Student: The target is Jg6674, a protein from butterflies (Papilionoidea). What is its binding site like?

Tutor: It spans helices and loops, mixing hydrophobic side chains with charged ones. All structures and effects here are computed: each verdict rests on a predicted interface, with no laboratory measurement behind it.

Student: The target sequence is: MCFGINKRMKGATVFIFMAAVALASAQQYTDRFDGVNVDEVIMNPRLLDAYIKCALEIGKCTAEGRELKSHIQDALENNCAHCTKIQRGWVHKVIGHLINNKPEYWQRLVDKYDPKRTYTVKYEKDLKTIKA

The starting minibinder, 73 residues long, is: SPEAKEARELFEDHRVYMRGQAERSKRPELMVERMGKMMDALEAELNAMPEPTIDQVVELMSTAIIAFLILSQ

Modelled complex:
Amino acid sequence: MCFGINKRMKGATVFIFMAAVALASAQQYTDRFDGVNVDEVIMNPRLLDAYIKCALEIGKCTAEGRELKSHIQDALENNCAHCTKIQRGWVHKVIGHLINNKPEYWQRLVDKYDPKRTYTVKYEKDLKTIKA
Amino acid sequence: SPEAKEARELFEDHRVYMRGQAERSKRPELMVERMGKMMDALEAELNAMPEPTIDQVVELMSTAIIAFLILSQ
Repeated sequence: MCFGINKRMKGATVFIFMAAVALASAQQYTDRFDGVNVDEVIMNPRLLDAYIKCALEIGKCTAEGRELKSHIQDALENNCAHCTKIQRGWVHKVIGHLINNKPEYWQRLVDKYDPKRTYTVKYEKDLKTIKA
Repeated sequence: SPEAKEARELFEDHRVYMRGQAERSKRPELMVERMGKMMDALEAELNAMPEPTIDQVVELMSTAIIAFLILSQ
């Protein structure tokens, strides 16, 4: 009766299945991003750019990018009140890297999430390095 | 085009990132093989795109990340 449709929709069916598996697994494994990937992301400028564009809402997010975005937002809006100890550690690594090496991205995140600089000043004081 | 070139370079950087994750996994020999095949399949999809965008590559990257988490169990 509707067997002809299956052939035309084969590619879309594969993508829908892959997306469904990805979404279900992301929900199961979100707490598995605790700090493992952050060092390697910040060491790779193109990856970092993609993740920060996700946090600025000017680019799409990977599963890891959505987690990073939520914790950057929490850090800037309420001093990481909802971060675990591990999440606070790697969000501080990301923020410190941005302050010191990507100040334009840092300023854009501040303008978006902490425009009154309620928490930003402390992050800058604690995480900015001065090289002799 | 400049965006398509940047998108392909982003994919290559992500390939290196995923290999590193596989090498540091609990079963590195198995995961390097599994992720290598996954990244090759994703690269074939990328190569079928005449003008890939950054967002299209980010979706491929998300697929690779989720596959890694599933396969690493």

How do they meet?

Tutor: Binder helix 1 lies against the target's Glu40, Arg46 and Leu47, while helix 3 follows the target from Lys60 to Glu64. Each round mutates the current lead, initially this design, and is compared with it.

Student: What do D13H and Q73M do in round 1?

Tutor: They are predicted to be strongly deleterious. Binder Asp13 touches target Asn44 and forms a salt bridge with Arg46, which histidine cannot reproduce; the binder's terminal Gln73 only grazes target Arg32. The variant cannot be placed reliably, so blaming the lost charge is an inference.

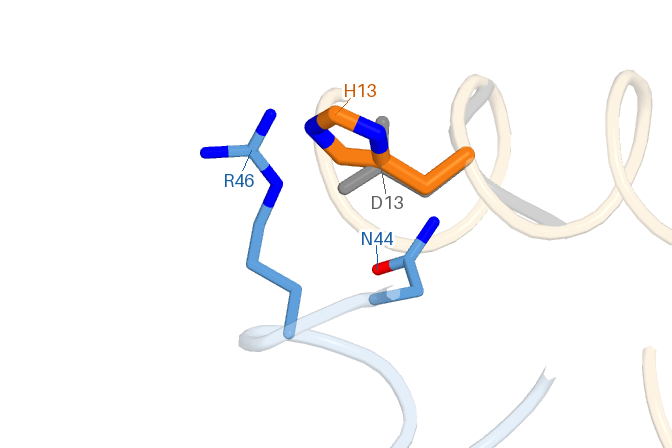
D13H is overlaid on the lead's pose near target Asn44 and Arg46, with the old side chain gray, the new one orange and target residues blue. Dashes in these pictures mark polar contacts in a single prediction; the text counts only contacts that most of the models share.

Student: Round 2 has D13E and D55E. How does it fare?

Tutor: It scores far below the lead, with no dependable pose. Both mutations keep the charge but lengthen the side chain. Reach may therefore matter, either where Asp13 meets target Arg46 or where Asp55, on helix 3, hydrogen-bonds to the backbone of target Lys60.

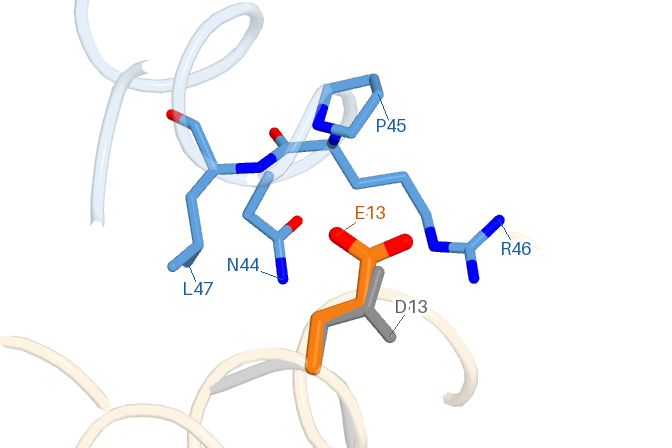
D13E is overlaid on the lead's pose beside target Asn44, Arg46 and Leu47.

Student: And E9L with E59A in round 3?

Tutor: The modelled interface improves, making this the current lead. The binder gives up salt bridges from Glu9 to target Arg46 and from Glu59 to target Lys60. However, Leu9 still rests against that arginine, and binder Glu6 takes over the bridge to it. Binder Gln21 also gains a hydrogen bond to the backbone of target Gly35. These gains plausibly outweigh the losses.

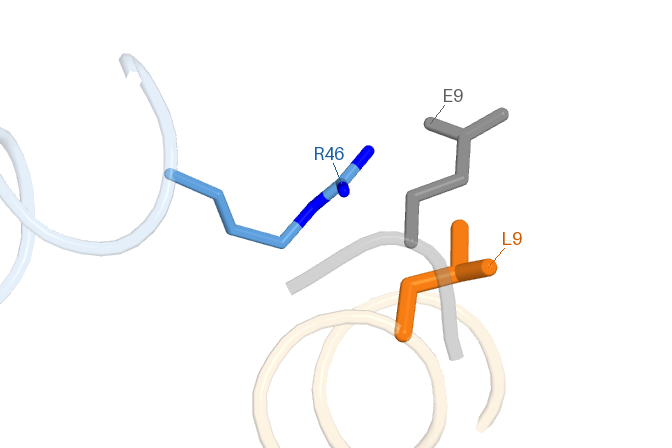
E9L is shown beside target Arg46.

Student: What about L10K and H14L in round 4?

Tutor: The modelled interface deteriorates sharply, leaving the binder's position uncertain. In the lead, Leu10 nestles against target Arg46, Leu47 and Ala50, and His14 also touches that leucine. Lysine would bring positive charge to a largely hydrophobic patch beside an arginine, though losing the histidine may contribute.

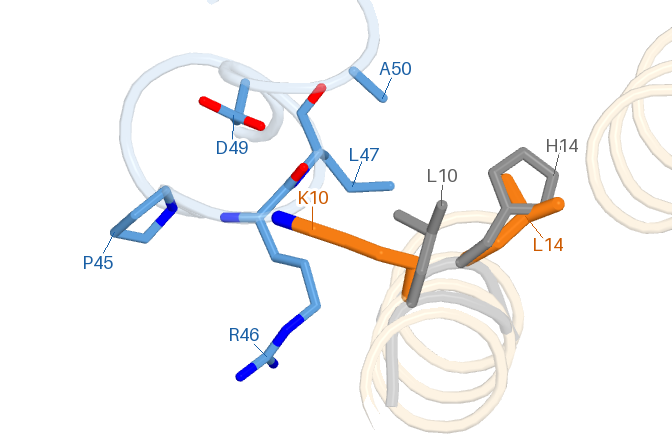
L10K and H14L are superimposed on the lead's pose near target Arg46, Leu47 and Ala50.

Student: How do Y17K and I66S compare in round 5?

Tutor: They score far below the lead and give no trustworthy placement. Binder Tyr17 contacts target Glu40, Val41 and Leu47 and hydrogen-bonds to the Asn37 backbone, while binder Ile66 touches target Val21. Both replacements are more polar and probably cover these surfaces poorly.

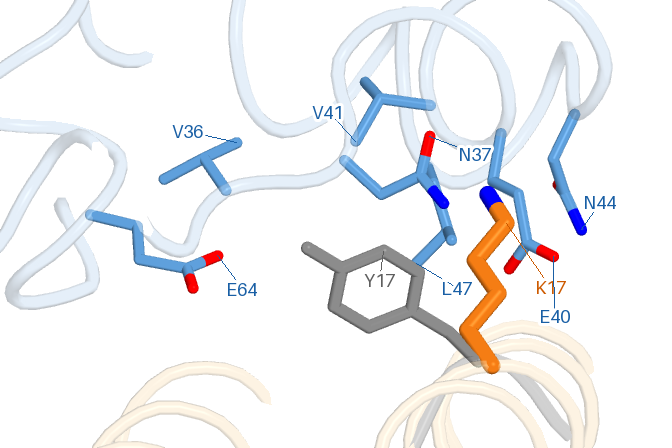
Y17K is overlaid on the lead's pose among target Asn37, Glu40, Val41 and Leu47.

Student: Round 6 pairs V58F with I70A. What happens?

Tutor: The pair is predicted to be highly deleterious, and the pose is unresolved. On helix 3, Val58 fits against the target loop of Lys60, Cys61 and Thr62, where phenylalanine may be too bulky. Shortening Ile70 could also cost its contacts with target Val21 and Ala24.

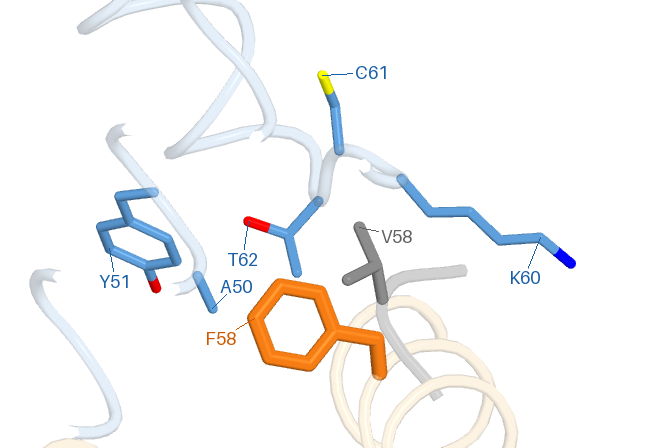
V58F appears beside target Lys60, Cys61 and Thr62.

Student: And round 7, M38W with A67Q?

Tutor: It scores below the lead. Met38, on helix 2, brushes target Phe17, and Ala67, on helix 3, sits against it. Neither replacement keeps a consistent target contact, and binder Ser62 loses its hydrogen bond to the backbone of target Ala63. The larger side chains may shift helix 3.

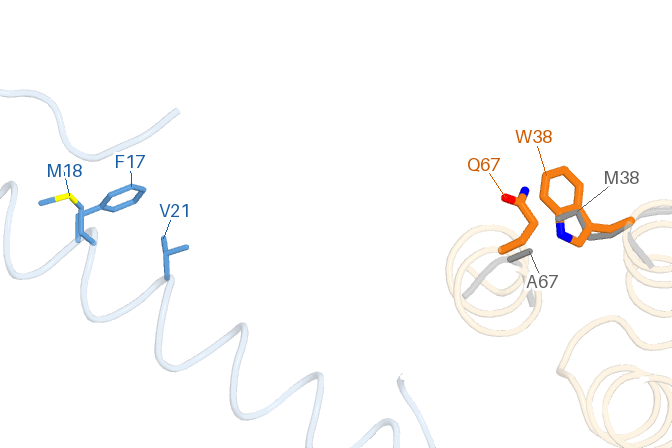
A67Q and M38W are shown with target Phe17, Met18 and Val21.

Student: What follows from E6K and L9H in round 8?

Tutor: The modelled interface deteriorates greatly, and no clear pose emerges. Binder Glu6 and Leu9 both contact target Arg46. Lysine would turn a salt bridge into repulsion, while histidine may suit the arginine's hydrocarbon stem less well than leucine does.

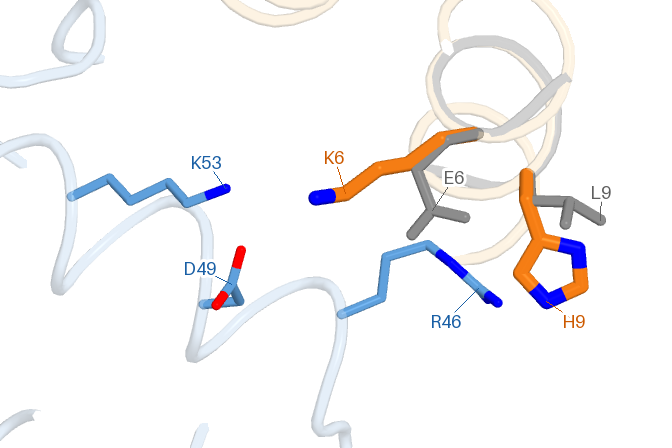
E6K and L9H are overlaid on the lead's pose near target Arg46, Asp49 and Lys53.

Student: Round 9 brings L9D and V58Y. What is the result?

Tutor: It scores far below the lead, again without a reliable pose. Aspartate removes the binder's hydrophobic contact with target Arg46, and tyrosine, like phenylalanine, may crowd the target loop around Cys61. Either could be responsible.

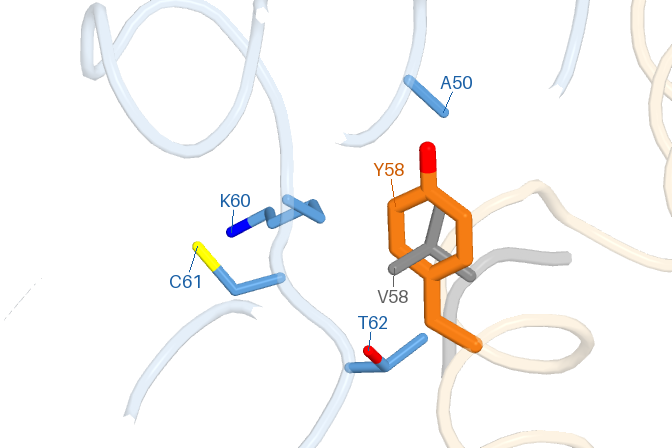
V58Y appears with target Ala50, Lys60, Cys61 and Thr62.

Student: What about V58A and L69D in round 10?

Tutor: These are also predicted to be strongly deleterious, with the placement uncertain. Alanine may underfill the space against the target loop, suggesting that valine's size suits it. But binder Leu69, although it only skims target Arg32, becomes charged at the same time.

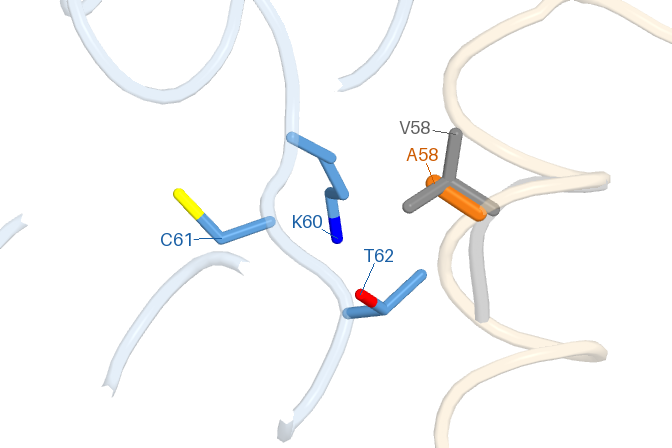
V58A is shown against target Lys60, Cys61 and Thr62.

Student: How does round 11 go, with M38V and A59E?

Tutor: It scores above the current lead and replaces it. Restoring binder Glu59 restores the packing and salt bridge with target Lys60, now with Leu9 retained. Binder Val38 has no persistent target contact, so the charge pair is the more visible explanation, although an effect within the binder remains possible.

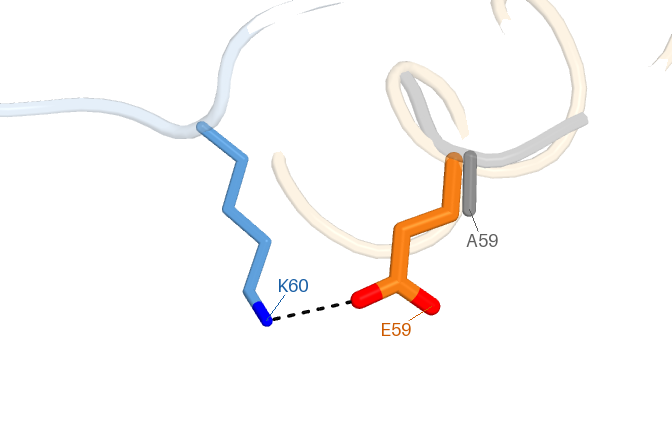
A59E is shown beside target Lys60.

Student: And L10S with D55I in round 12?

Tutor: The modelled interface deteriorates severely, with no settled pose. Serine is probably too small and polar to replace binder Leu10 against target Leu47 and Ala50. Isoleucine's side chain, meanwhile, cannot make Asp55's hydrogen bond to the target Lys60 backbone.

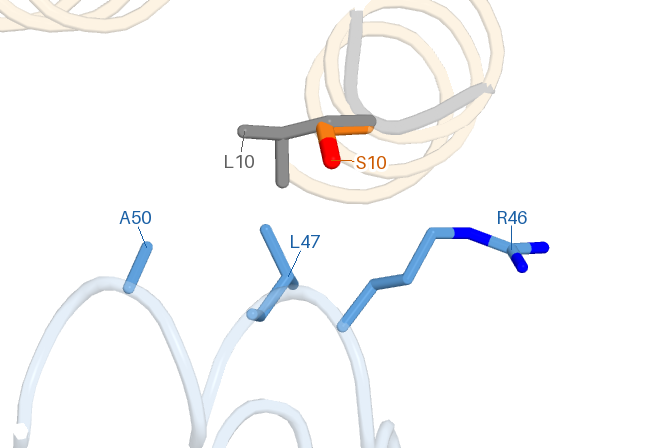
L10S is superimposed on the lead's pose by target Arg46, Leu47 and Ala50.

Student: What do H14N and I66R do in round 13?

Tutor: They score far below the lead and cannot be placed with confidence. Asparagine may cover target Leu47 less well than binder His14. Binder Ile66 only grazes target Ala63 in this lead, but an arginine there might be repelled by the target's own Arg66.

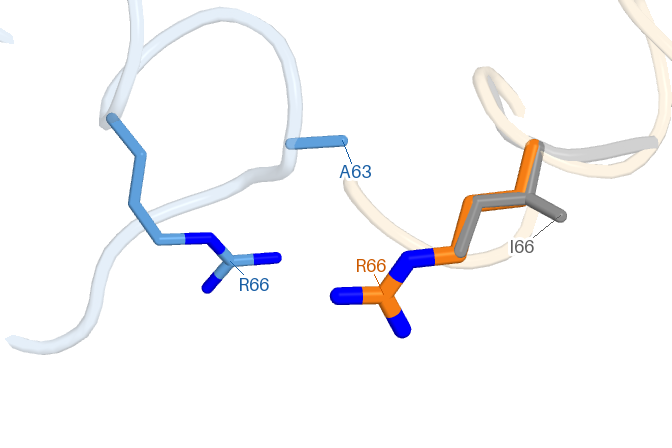
I66R is overlaid on the lead's pose near target Ala63 and Arg66.

Student: Round 14 combines E59W and I65N. Where does it land?

Tutor: It is predicted to be neutral, so the lead stays. Binder Ile65 simply rests on target Thr62 and Glu64, whereas Asn65 hydrogen-bonds to Thr62 and the backbone of Ala63 and Glu64. Binder Arg24 also gains a salt bridge with target Glu40. Against that, Trp59 loses the bridge to target Lys60, and binder Asp13 and Asp55 lose hydrogen bonds to target Asn44 and Lys60. Gains and losses seem to cancel.

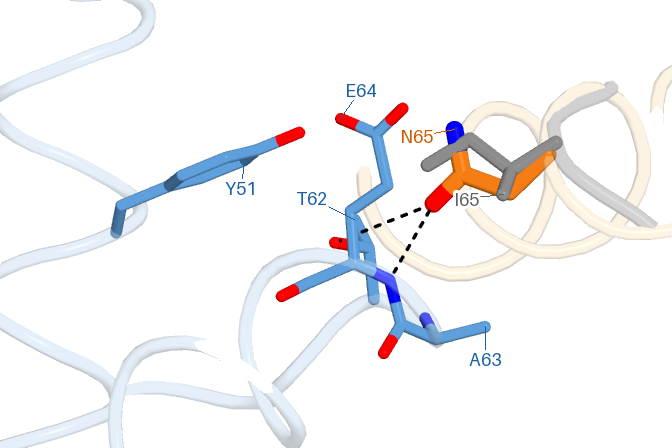
I65N is shown near target Thr62, Ala63 and Glu64, with the old binder overlaid on the new pose.

Student: What about L9A and S62L in round 15?

Tutor: Together they are predicted to be strongly deleterious, with no dependable pose. Binder Ser62 lies against target Thr62 and hydrogen-bonds to the Ala63 backbone; leucine adds bulk there and removes the hydroxyl. Alanine at binder position 9 would also offer target Arg46 less surface.

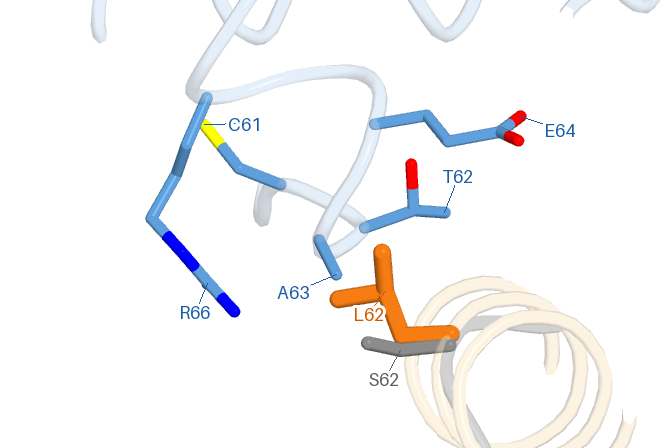
S62L is overlaid on the lead's pose beside target Thr62, Ala63 and Glu64.

Student: And E6F with L9F in round 16?

Tutor: The variant scores far below the lead, and its placement is unclear. Binder Glu6's salt bridge with target Arg46 is no longer possible, and two aromatic rings may crowd that arginine.

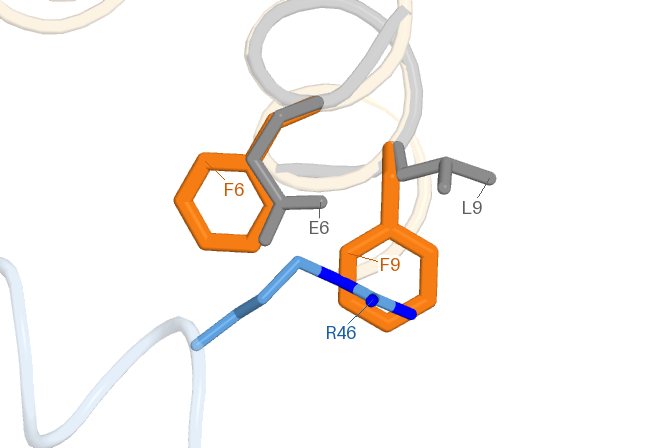
L9F and E6F are superimposed on the lead's pose around target Arg46.

Student: How do Y17L and I65E fare in round 17?

Tutor: They are predicted to be beneficial, and both pass into the current lead. Binder Leu17 gives up tyrosine's hydrogen bond to target Asn37 but packs against Val36, Glu40 and Val41. Binder Glu65 hydrogen-bonds to target Thr62 and the backbone of Ala63 and Glu64, much as asparagine does, despite the like charge on Glu64. Binder Arg24 also replaces Gln21 in bonding to the target Gly35 backbone. A polar partner seems to suit that stretch around Thr62, but neither mutation can take the credit alone.

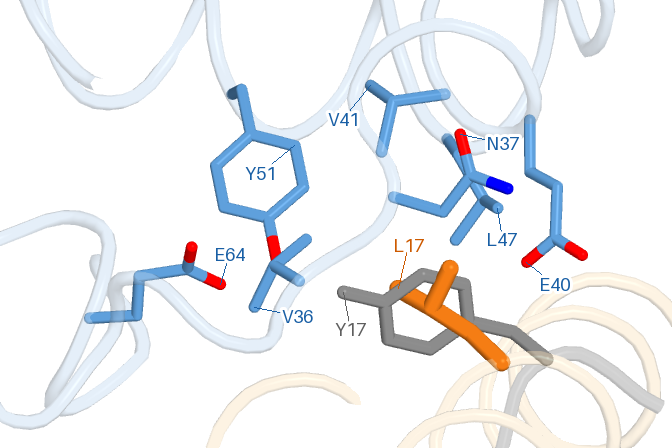
Y17L appears among target Val36, Asn37, Glu40 and Val41.

Student: Round 18 has E65H and L69F. What happens?

Tutor: The modelled interface deteriorates. Binder His65 hydrogen-bonds to target Tyr51 and Glu64 and touches Phe33, but lacks glutamate's bonds to Thr62 and the backbone. Binder Phe69 keeps leucine's contact with target Arg32 and loses the one with Phe33. The new contacts apparently do not make up for the old.

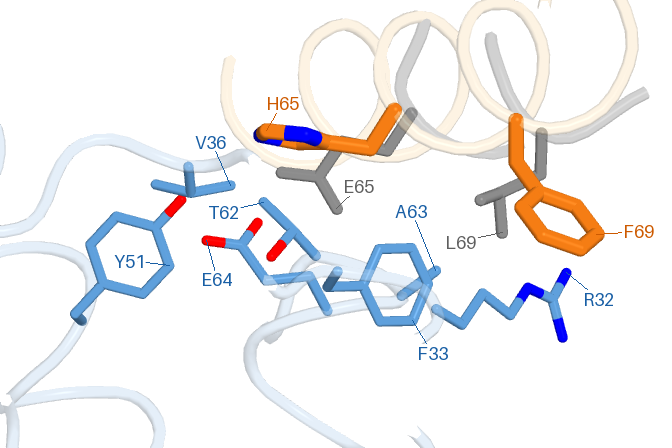
E65H and L69F are shown with target Arg32, Phe33, Tyr51, Thr62 and Glu64.

Student: And L9D with L10W in round 19?

Tutor: They score far below the lead. Both new residues still touch target Arg46, but Trp10 lacks leucine's contact with target Leu47. Binder Leu17 trades target Val36 for Leu47, and on helix 3, Asp55's hydrogen bond and Glu59's packing with target Lys60 disappear. The large ring may push the binder out of position.

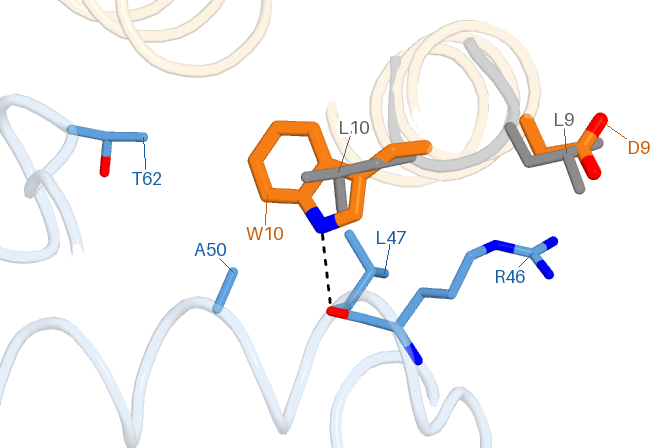
L10W and L9D appear beside target Arg46, Leu47 and Ala50.

Student: Which design ranks highest overall?

Tutor: The lead from round 17, which scores far above the start and has a confidently predicted interface. It carries E9L, Y17L, M38V and I65E, and its sequence is: SPEAKEARLLFEDHRVLMRGQAERSKRPELMVERMGKVMDALEAELNAMPEPTIDQVVELMSTAEIAFLILSQ

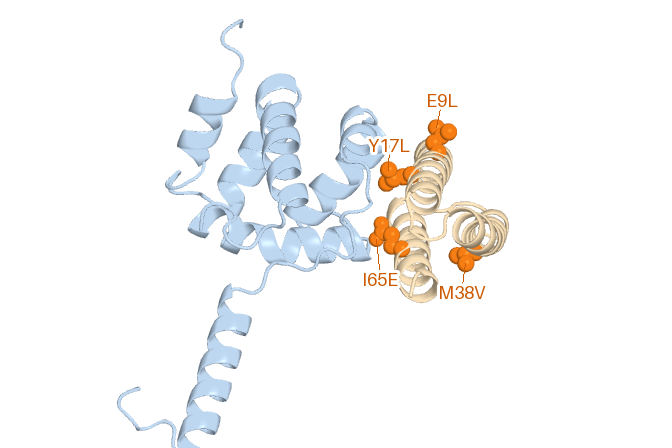
The whole complex shows the target in pale blue and the binder in pale orange, with side chains that differ from the start as orange spheres.

Student: So what does this target want from a binder?

Tutor: Since the mutations come in pairs, preferences at single positions are inferences. On helix 1, the predictions favor surrounding target Arg46 with the acids Glu6 and Asp13 and the hydrophobic Leu9. They also favor Leu10 and His14 against target Leu47, and Leu17 against target Val36 and Val41.

On helix 3, they favor Asp55 and Glu59 facing target Lys60, a compact Val58 against the adjoining loop, and Ser62 and Glu65 hydrogen-bonding to the target from Thr62 to Glu64. Binder Leu69 covers target Arg32 and Phe33.

They disfavor positive charge or bulky rings near target Arg46, polar residues at binder position 10, much larger or smaller ones at 58, and replacing the short side chains that hydrogen-bond from 13, 55 and 62.